Biochemist: This site mixes exposed aromatic rings with acidic, basic and amide side chains, mostly on helices. How does a binder cover the rings without stranding the polar groups away from water? Our target is a saposin B-type domain-containing protein from Aspergillus, and we start with a 69-residue minibinder.

Target: MAFCADCLAYVRDVDAMFRENGRAWANHQFFRYALDKSCRGQLLIRGHCPQYRRRFREQPGRYMTQLDRPYEACRAIAACK

Starting binder: MSPKELEKKLDSRVLMALDYYDWLIAQLPDPKVVKILKNKVKEAMGLPYKERYKAMEEIERLYKEAIPN

Computed backbone of the complex, before any changes:
């Protein structure tokens, strides 16, 4: 399940940016920033992270609360079963 | 955590904040304002980390003044 595994790695990267921020700016704009900045390197080359980014942007309030549970977040966007 | 490790951690957050403002600034409608503010972000990135926090605070203030409404 390469698609699922890539989603998990993506969410971990996004969550790391929230933790580094100290979650003081935990808002929808910072979430969009983190989604953009985490779509890089091998995740970008494999071409999947634009799709994860688009799906996560649809409900920021919901998905921002799931960043510390990558599998749950990725199941919610149907990247993992 | 040593005082040096704490200072680097705090500066890492300031560097992230500057990059975040660069991202926000890029979305402003007036390209002249975007160019001016992005240059200020570049200048702040080049400052010694002891001075960078104050520069970041100034950029935040200027960004808030540049928001329409």

Structural biologist: Every structure and binding effect we discuss is computed, not measured. The binder initially lays its first helix across the site. All edits are to the binder, and each variant is compared with the working design, the best one so far.

Biochemist: We begin with Y20F and A66K. Y20, in the first helix, rests against target Q29, F30 and Y33, while A66, in the third, has no lasting contact.

Structural biologist: The pair is predicted to be helpful and gives us a new working design. F20 keeps those neighbours and adds target W25, although binder M16 leaves target N21. K66 stays clear. A ring without a hydroxyl may suit these aromatic surroundings, but the edits are not separated.

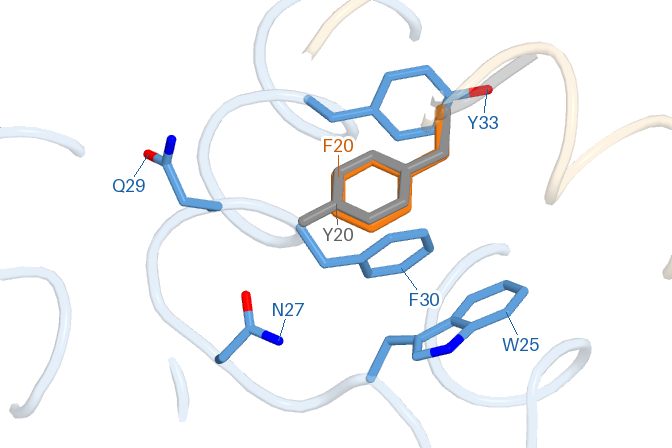
Y20F beside target W25, N27, Q29, F30 and Y33, with the old side chain gray, the new one orange and target residues blue. Each close-up shows one of several predicted models, with close polar atoms joined by dashes; a bond that most other predictions lack is treated as absent in the text.

Biochemist: What about D19L, F20R and L24Y? D19 hydrogen-bonds to target Y33 and forms a salt bridge with K37. F20 sits among the target's rings, and L24 touches target Q29.

Structural biologist: Predicted binding is greatly reduced, and the binder finds no reliable placement. Removing a salt bridge and putting a charge among the rings could each be costly.

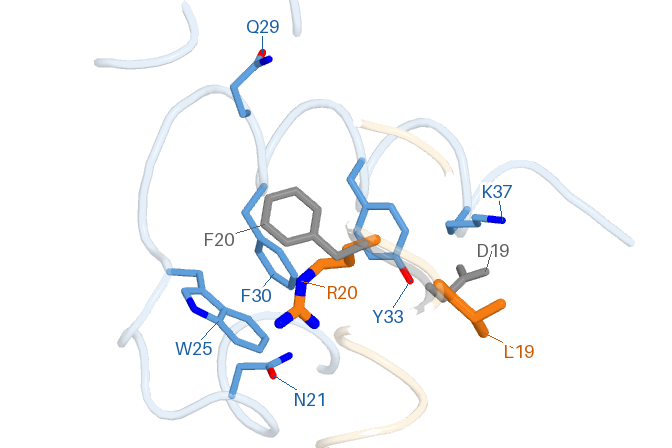
D19L and F20R overlaid on the earlier pose, with target W25, F30, Y33 and K37.

Biochemist: And S12D, F20Y and W23L? S12 has no stable partner and F20 is in its aromatic patch. W23 lies on target R32 and Y33, hydrogen-bonding to D36.

Structural biologist: This is a much poorer predicted binder, with an uncertain pose. The starting design accommodates tyrosine at 20, so I suspect the other edits. Leucine offers neither tryptophan's broad face nor its hydrogen-bond donor.

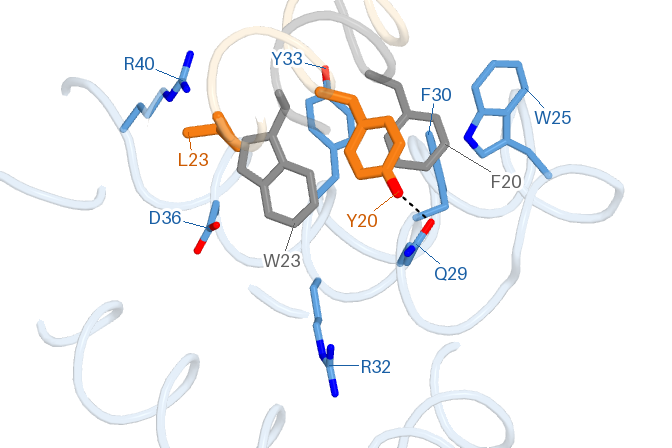
F20Y and W23L near target F30, R32, Y33 and D36.

Biochemist: Take S12E with R13H. S12 is still unengaged, and R13 hydrogen-bonds to the backbone of target E20.

Structural biologist: Together they are predicted to be harmful. H13 keeps that bond and leans on E20, binder M16 regains target N21, and E12 finds no partner. The contacts don't explain the decline, though more negative charge near target E20 might.

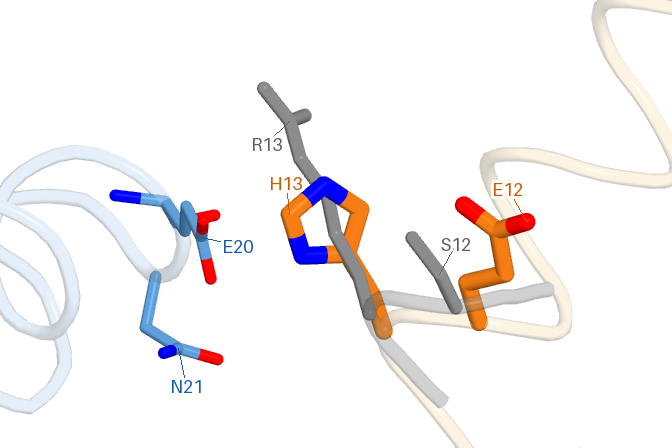
R13H and S12E beside target E20 and N21.

Biochemist: Suppose we combine R13I, W23Y and I25E. R13 holds the backbone of target E20, W23 spans target R32, Y33 and D36, and I25 makes no regular contact.

Structural biologist: Predicted binding is improved, and this becomes the working design. Y23 lies against the same residues and still hydrogen-bonds to D36, so a phenol seems able to replace the indole. I13 settles against target N21 and R23, while E25 remains free. Binder K9 takes over the E20 backbone bond, M16 touches target N21, and binder E60 meets target W25. No single edit can claim the gain.

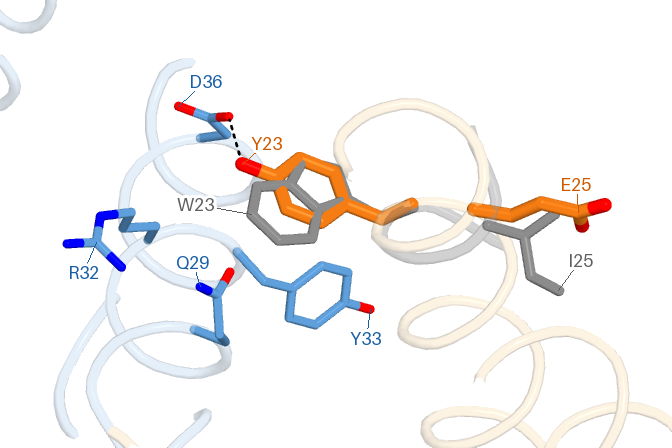
W23Y and I25E with target Q29, R32, Y33 and D36.

Biochemist: How do D19N and F20Y fare? D19 engages target Y33 and K37, and F20 now contacts target Q29, F30 and Y33.

Structural biologist: They are predicted to be very harmful, leaving no dependable pose. Asparagine has aspartate's size without its charge, so losing the attraction to K37 is a plausible cause, with the added hydroxyl perhaps contributing.

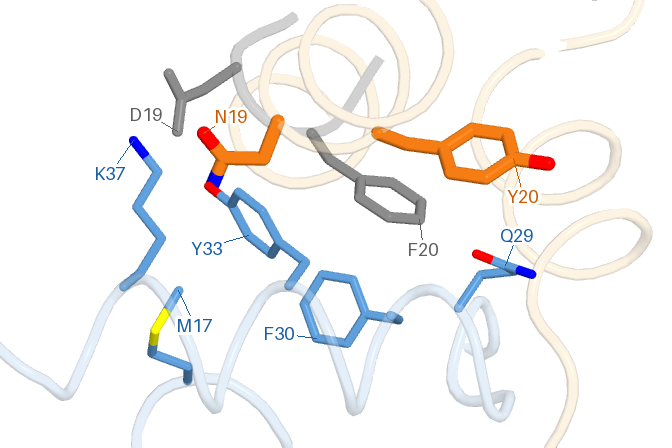
F20Y and D19N superposed on the earlier pose, near target F30, Y33 and K37.

Biochemist: Consider M45K and E60L. M45, in the second helix, is off the interface. E60, in the third, forms a salt bridge with target R23, hydrogen-bonds to the A24 backbone and touches A24 and W25.

Structural biologist: That variant is a better predicted binder, and we carry both edits forward. L60 gives up the polar bonds but still covers A24 and W25. Binder M16 now reaches W25 too, I13 leaves target R23, and K45 has no partner. A nonpolar cover for the target's tryptophan may be worth more than an exposed salt bridge.

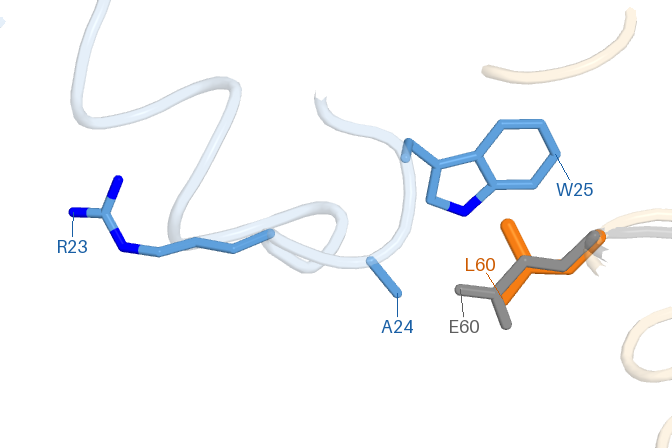
E60L beside target R23, A24 and W25.

Biochemist: What happens with L15E, Y21L and D30N? Y21 touches target W25. Neither L15, in the first helix, nor D30, in a loop, has a steady target partner.

Structural biologist: Predicted binding improves, making this the working design. None of the new side chains holds onto the target, and binder M56 also loses W25. The contacts offer no explanation, so the benefit may lie within the binder itself.

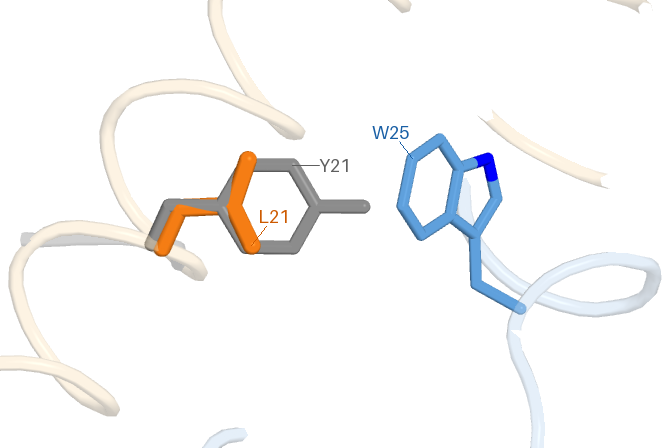
Y21L and target W25.

Biochemist: Now F20V, Y23G and Y63E. F20 contacts target W25, Q29, F30 and Y33, and Y23 covers R32, Y33 and D36. Y63, in the third helix, rests on target W25 and hydrogen-bonds to its backbone and to N27.

Structural biologist: The predicted binder is far poorer, and its position cannot be trusted. Stripping out these rings presumably removes much of the buried surface, and glycine may also loosen the helix.

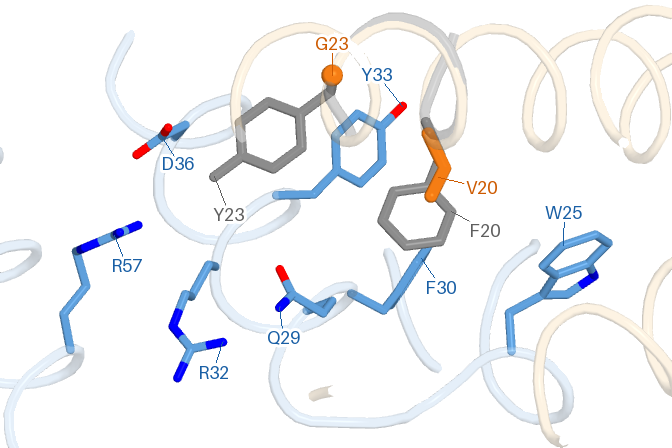
F20V and Y23G laid over the earlier pose, with target W25, F30, R32, Y33 and D36.

Biochemist: And D19I, F20W and P68S? D19 pairs with target Y33 and K37, F20 occupies the aromatic patch, and P68, in the tail, only grazes target N27 and Q29.

Structural biologist: Predicted binding falls steeply, with no convincing pose. Isoleucine cannot make aspartate's polar bonds, and tryptophan may crowd the patch, but I cannot apportion the damage.

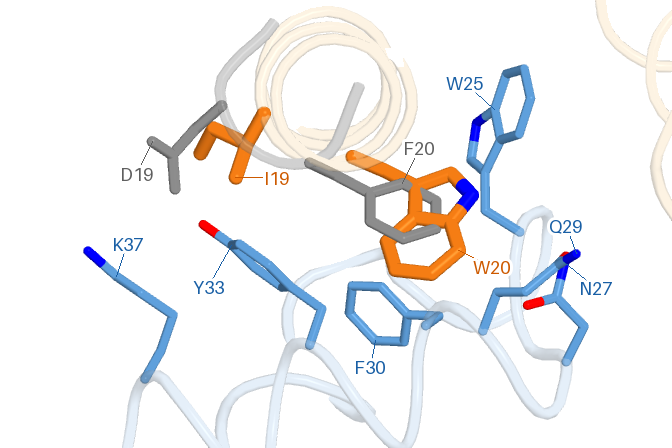
F20W and D19I near target W25, F30, Y33 and K37.

Biochemist: What of P3K with F20H? P3 lies away from the interface, while F20 touches target W25, Q29, F30 and Y33.

Structural biologist: The combination is predicted to be strongly harmful. H20 retains only F30 and Y33, and K3 contacts nothing. Binder I67 loses its backbone bond to target N27, although Y63 now presses on N27 and K64 bonds to the target A24 backbone. The smaller, more polar ring probably fills the patch less well.

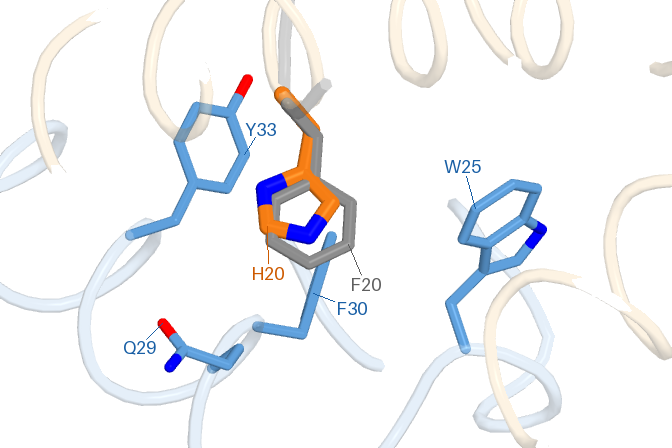
F20H among target W25, Q29, F30 and Y33.

Biochemist: Take F20Y, L24M and I59A. F20 has the same neighbours as before, L24 rests on target Q29, and I59, in the third helix, just brushes target W25.

Structural biologist: Predicted binding is reduced. Y20 keeps the ring contacts and even hydrogen-bonds to the backbone of target F30, and M24 stays on Q29. A59 no longer reaches the target, and binder N69 loses its bond to the target H28 backbone. The new bond may not repay the cost of taking a hydroxyl out of water, or the other edits may outweigh it.

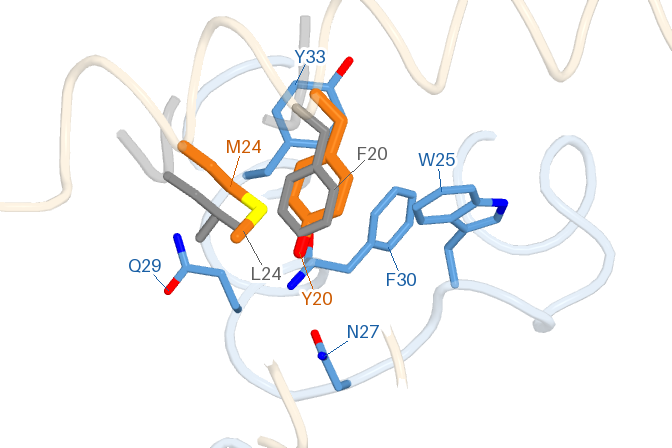
F20Y and L24M with target W25, Q29, F30 and Y33.

Biochemist: How about S12Y and M16K? In the working design, S12 hydrogen-bonds to target N21, and M16 nestles against N21, W25 and F30.

Structural biologist: This makes a much poorer predicted binder. Y12 touches and hydrogen-bonds to target E20, but K16 only skims E20 and N21. Binder D19 also loses target Y33 and K37. Lysine's charge probably disfavors the spot beside the rings, which could unseat the neighbouring helical turn.

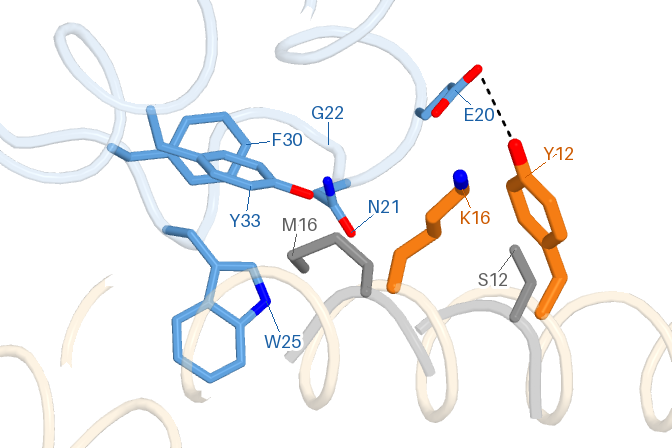
M16K and S12Y near target E20, N21, W25 and F30.

Biochemist: Then Y23E and L60M? Y23 lies on target R32, Y33 and D36, with a hydrogen bond to D36, and L60 covers target A24 and W25.

Structural biologist: Predicted binding is sharply reduced. E23 keeps Y33 and forms a salt bridge with target K37, but lets go of R32 and D36. M60 preserves leucine's contacts, and binder Y63 leans on target N27. That points toward position 23, where an acid replaces both a flat surface and a donor to D36.

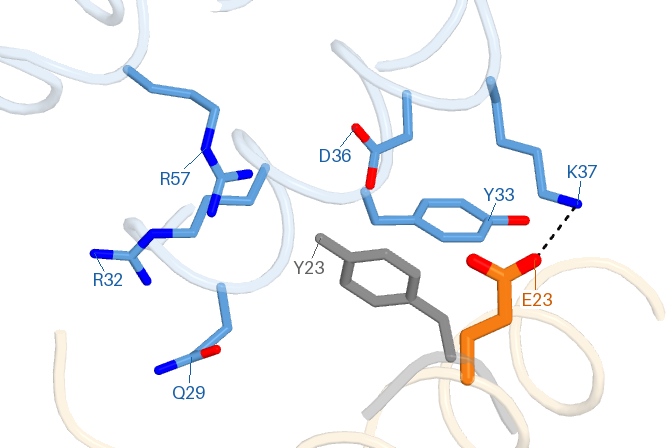
Y23E beside target R32, Y33, D36 and K37.

Biochemist: Consider E25I and L60E, both returns to starting residues. E25 has no steady target contact, and L60 sits on target A24 and W25.

Structural biologist: The pair is predicted to be very harmful, and the pose shifts. E60 forms a salt bridge with target R23 and both touches and hydrogen-bonds to W25, while I25 stays free. Binder M16, A17 and F20 all lose W25, which binder K64 now touches; M16 picks up target M17 and F20 picks up A26. The charge may disrupt the nonpolar cluster around the tryptophan, though the edit at 25 could share the blame.

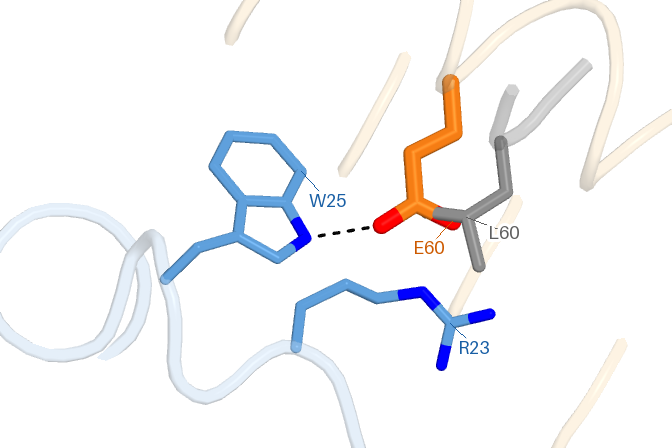
L60E with target R23 and W25, the earlier binder overlaid on the variant's pose.

Biochemist: What about Y23M and Y63F? Y23 covers target R32, Y33 and D36 and hydrogen-bonds to D36. Y63 rests on target W25, bonding to its backbone and to N27.

Structural biologist: Predicted binding is greatly reduced. M23 touches Y33 and D36 but loses R32 and the hydrogen bond. F63 lies against W25 and N27 without bonding to either, and binder M16 gains target Y33. Nonpolar contact alone seems insufficient at one or both positions.

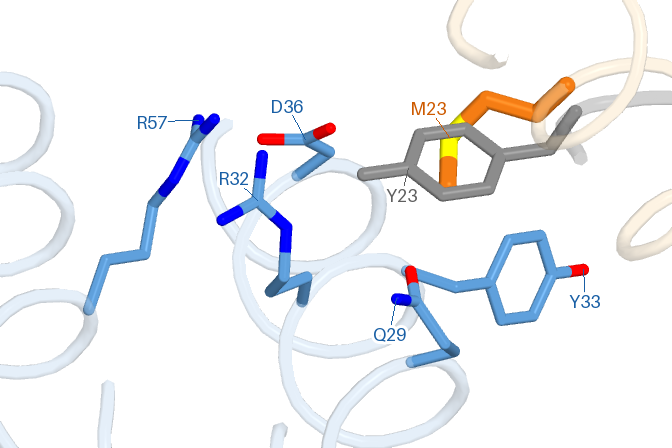
Y23M near target R32, Y33 and D36.

Biochemist: Which design comes out best overall?

Structural biologist: The one carrying Y20F, A66K, R13I, W23Y, I25E, M45K, E60L, L15E, Y21L and D30N. It is a far better predicted binder than the start, and its interface is modelled with confidence.

Final binder: MSPKELEKKLDSIVEMALDFLDYLEAQLPNPKVVKILKNKVKEAKGLPYKERYKAMEEILRLYKEKIPN

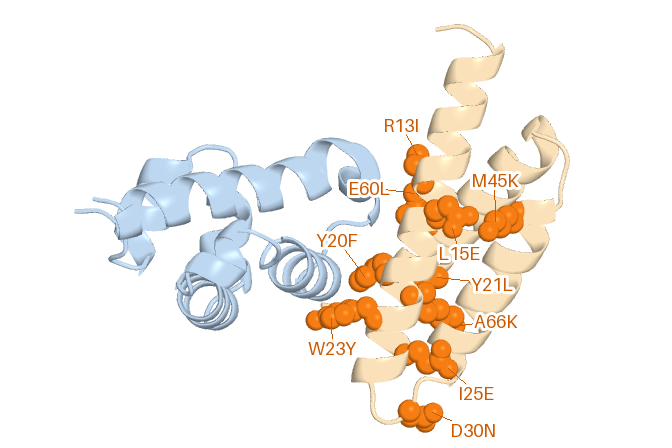
The whole final complex, with the target pale blue, the binder pale orange and side chains that differ from the start as orange spheres.

Biochemist: So what does this target want?

Structural biologist: The predictions favor a nonpolar centre with well-matched polar edges, though edits came in groups, so each preference is an inference. Binder F20 and M16 cover target W25 and F30, with A17 and L60 also against W25 and L24 on Q29. At one edge, the acid of D19 meets target Y33 and K37, and position 23 suits an aromatic hydrogen-bond donor that lies on R32 and Y33 and reaches D36. Elsewhere, Y63 bonds to the target W25 backbone and N27, S12 bonds to N21, and the tail's I67 and N69 hold N27 and H28.

The predictions argue against charge at 16, 20 or 60, replacing phenylalanine at 20 with a larger, smaller or more polar side chain, removing the acid at 19, and giving up the donor-bearing rings at 23 and 63. They also caution against trading cover of the target's rings for a new salt bridge or hydrogen bond.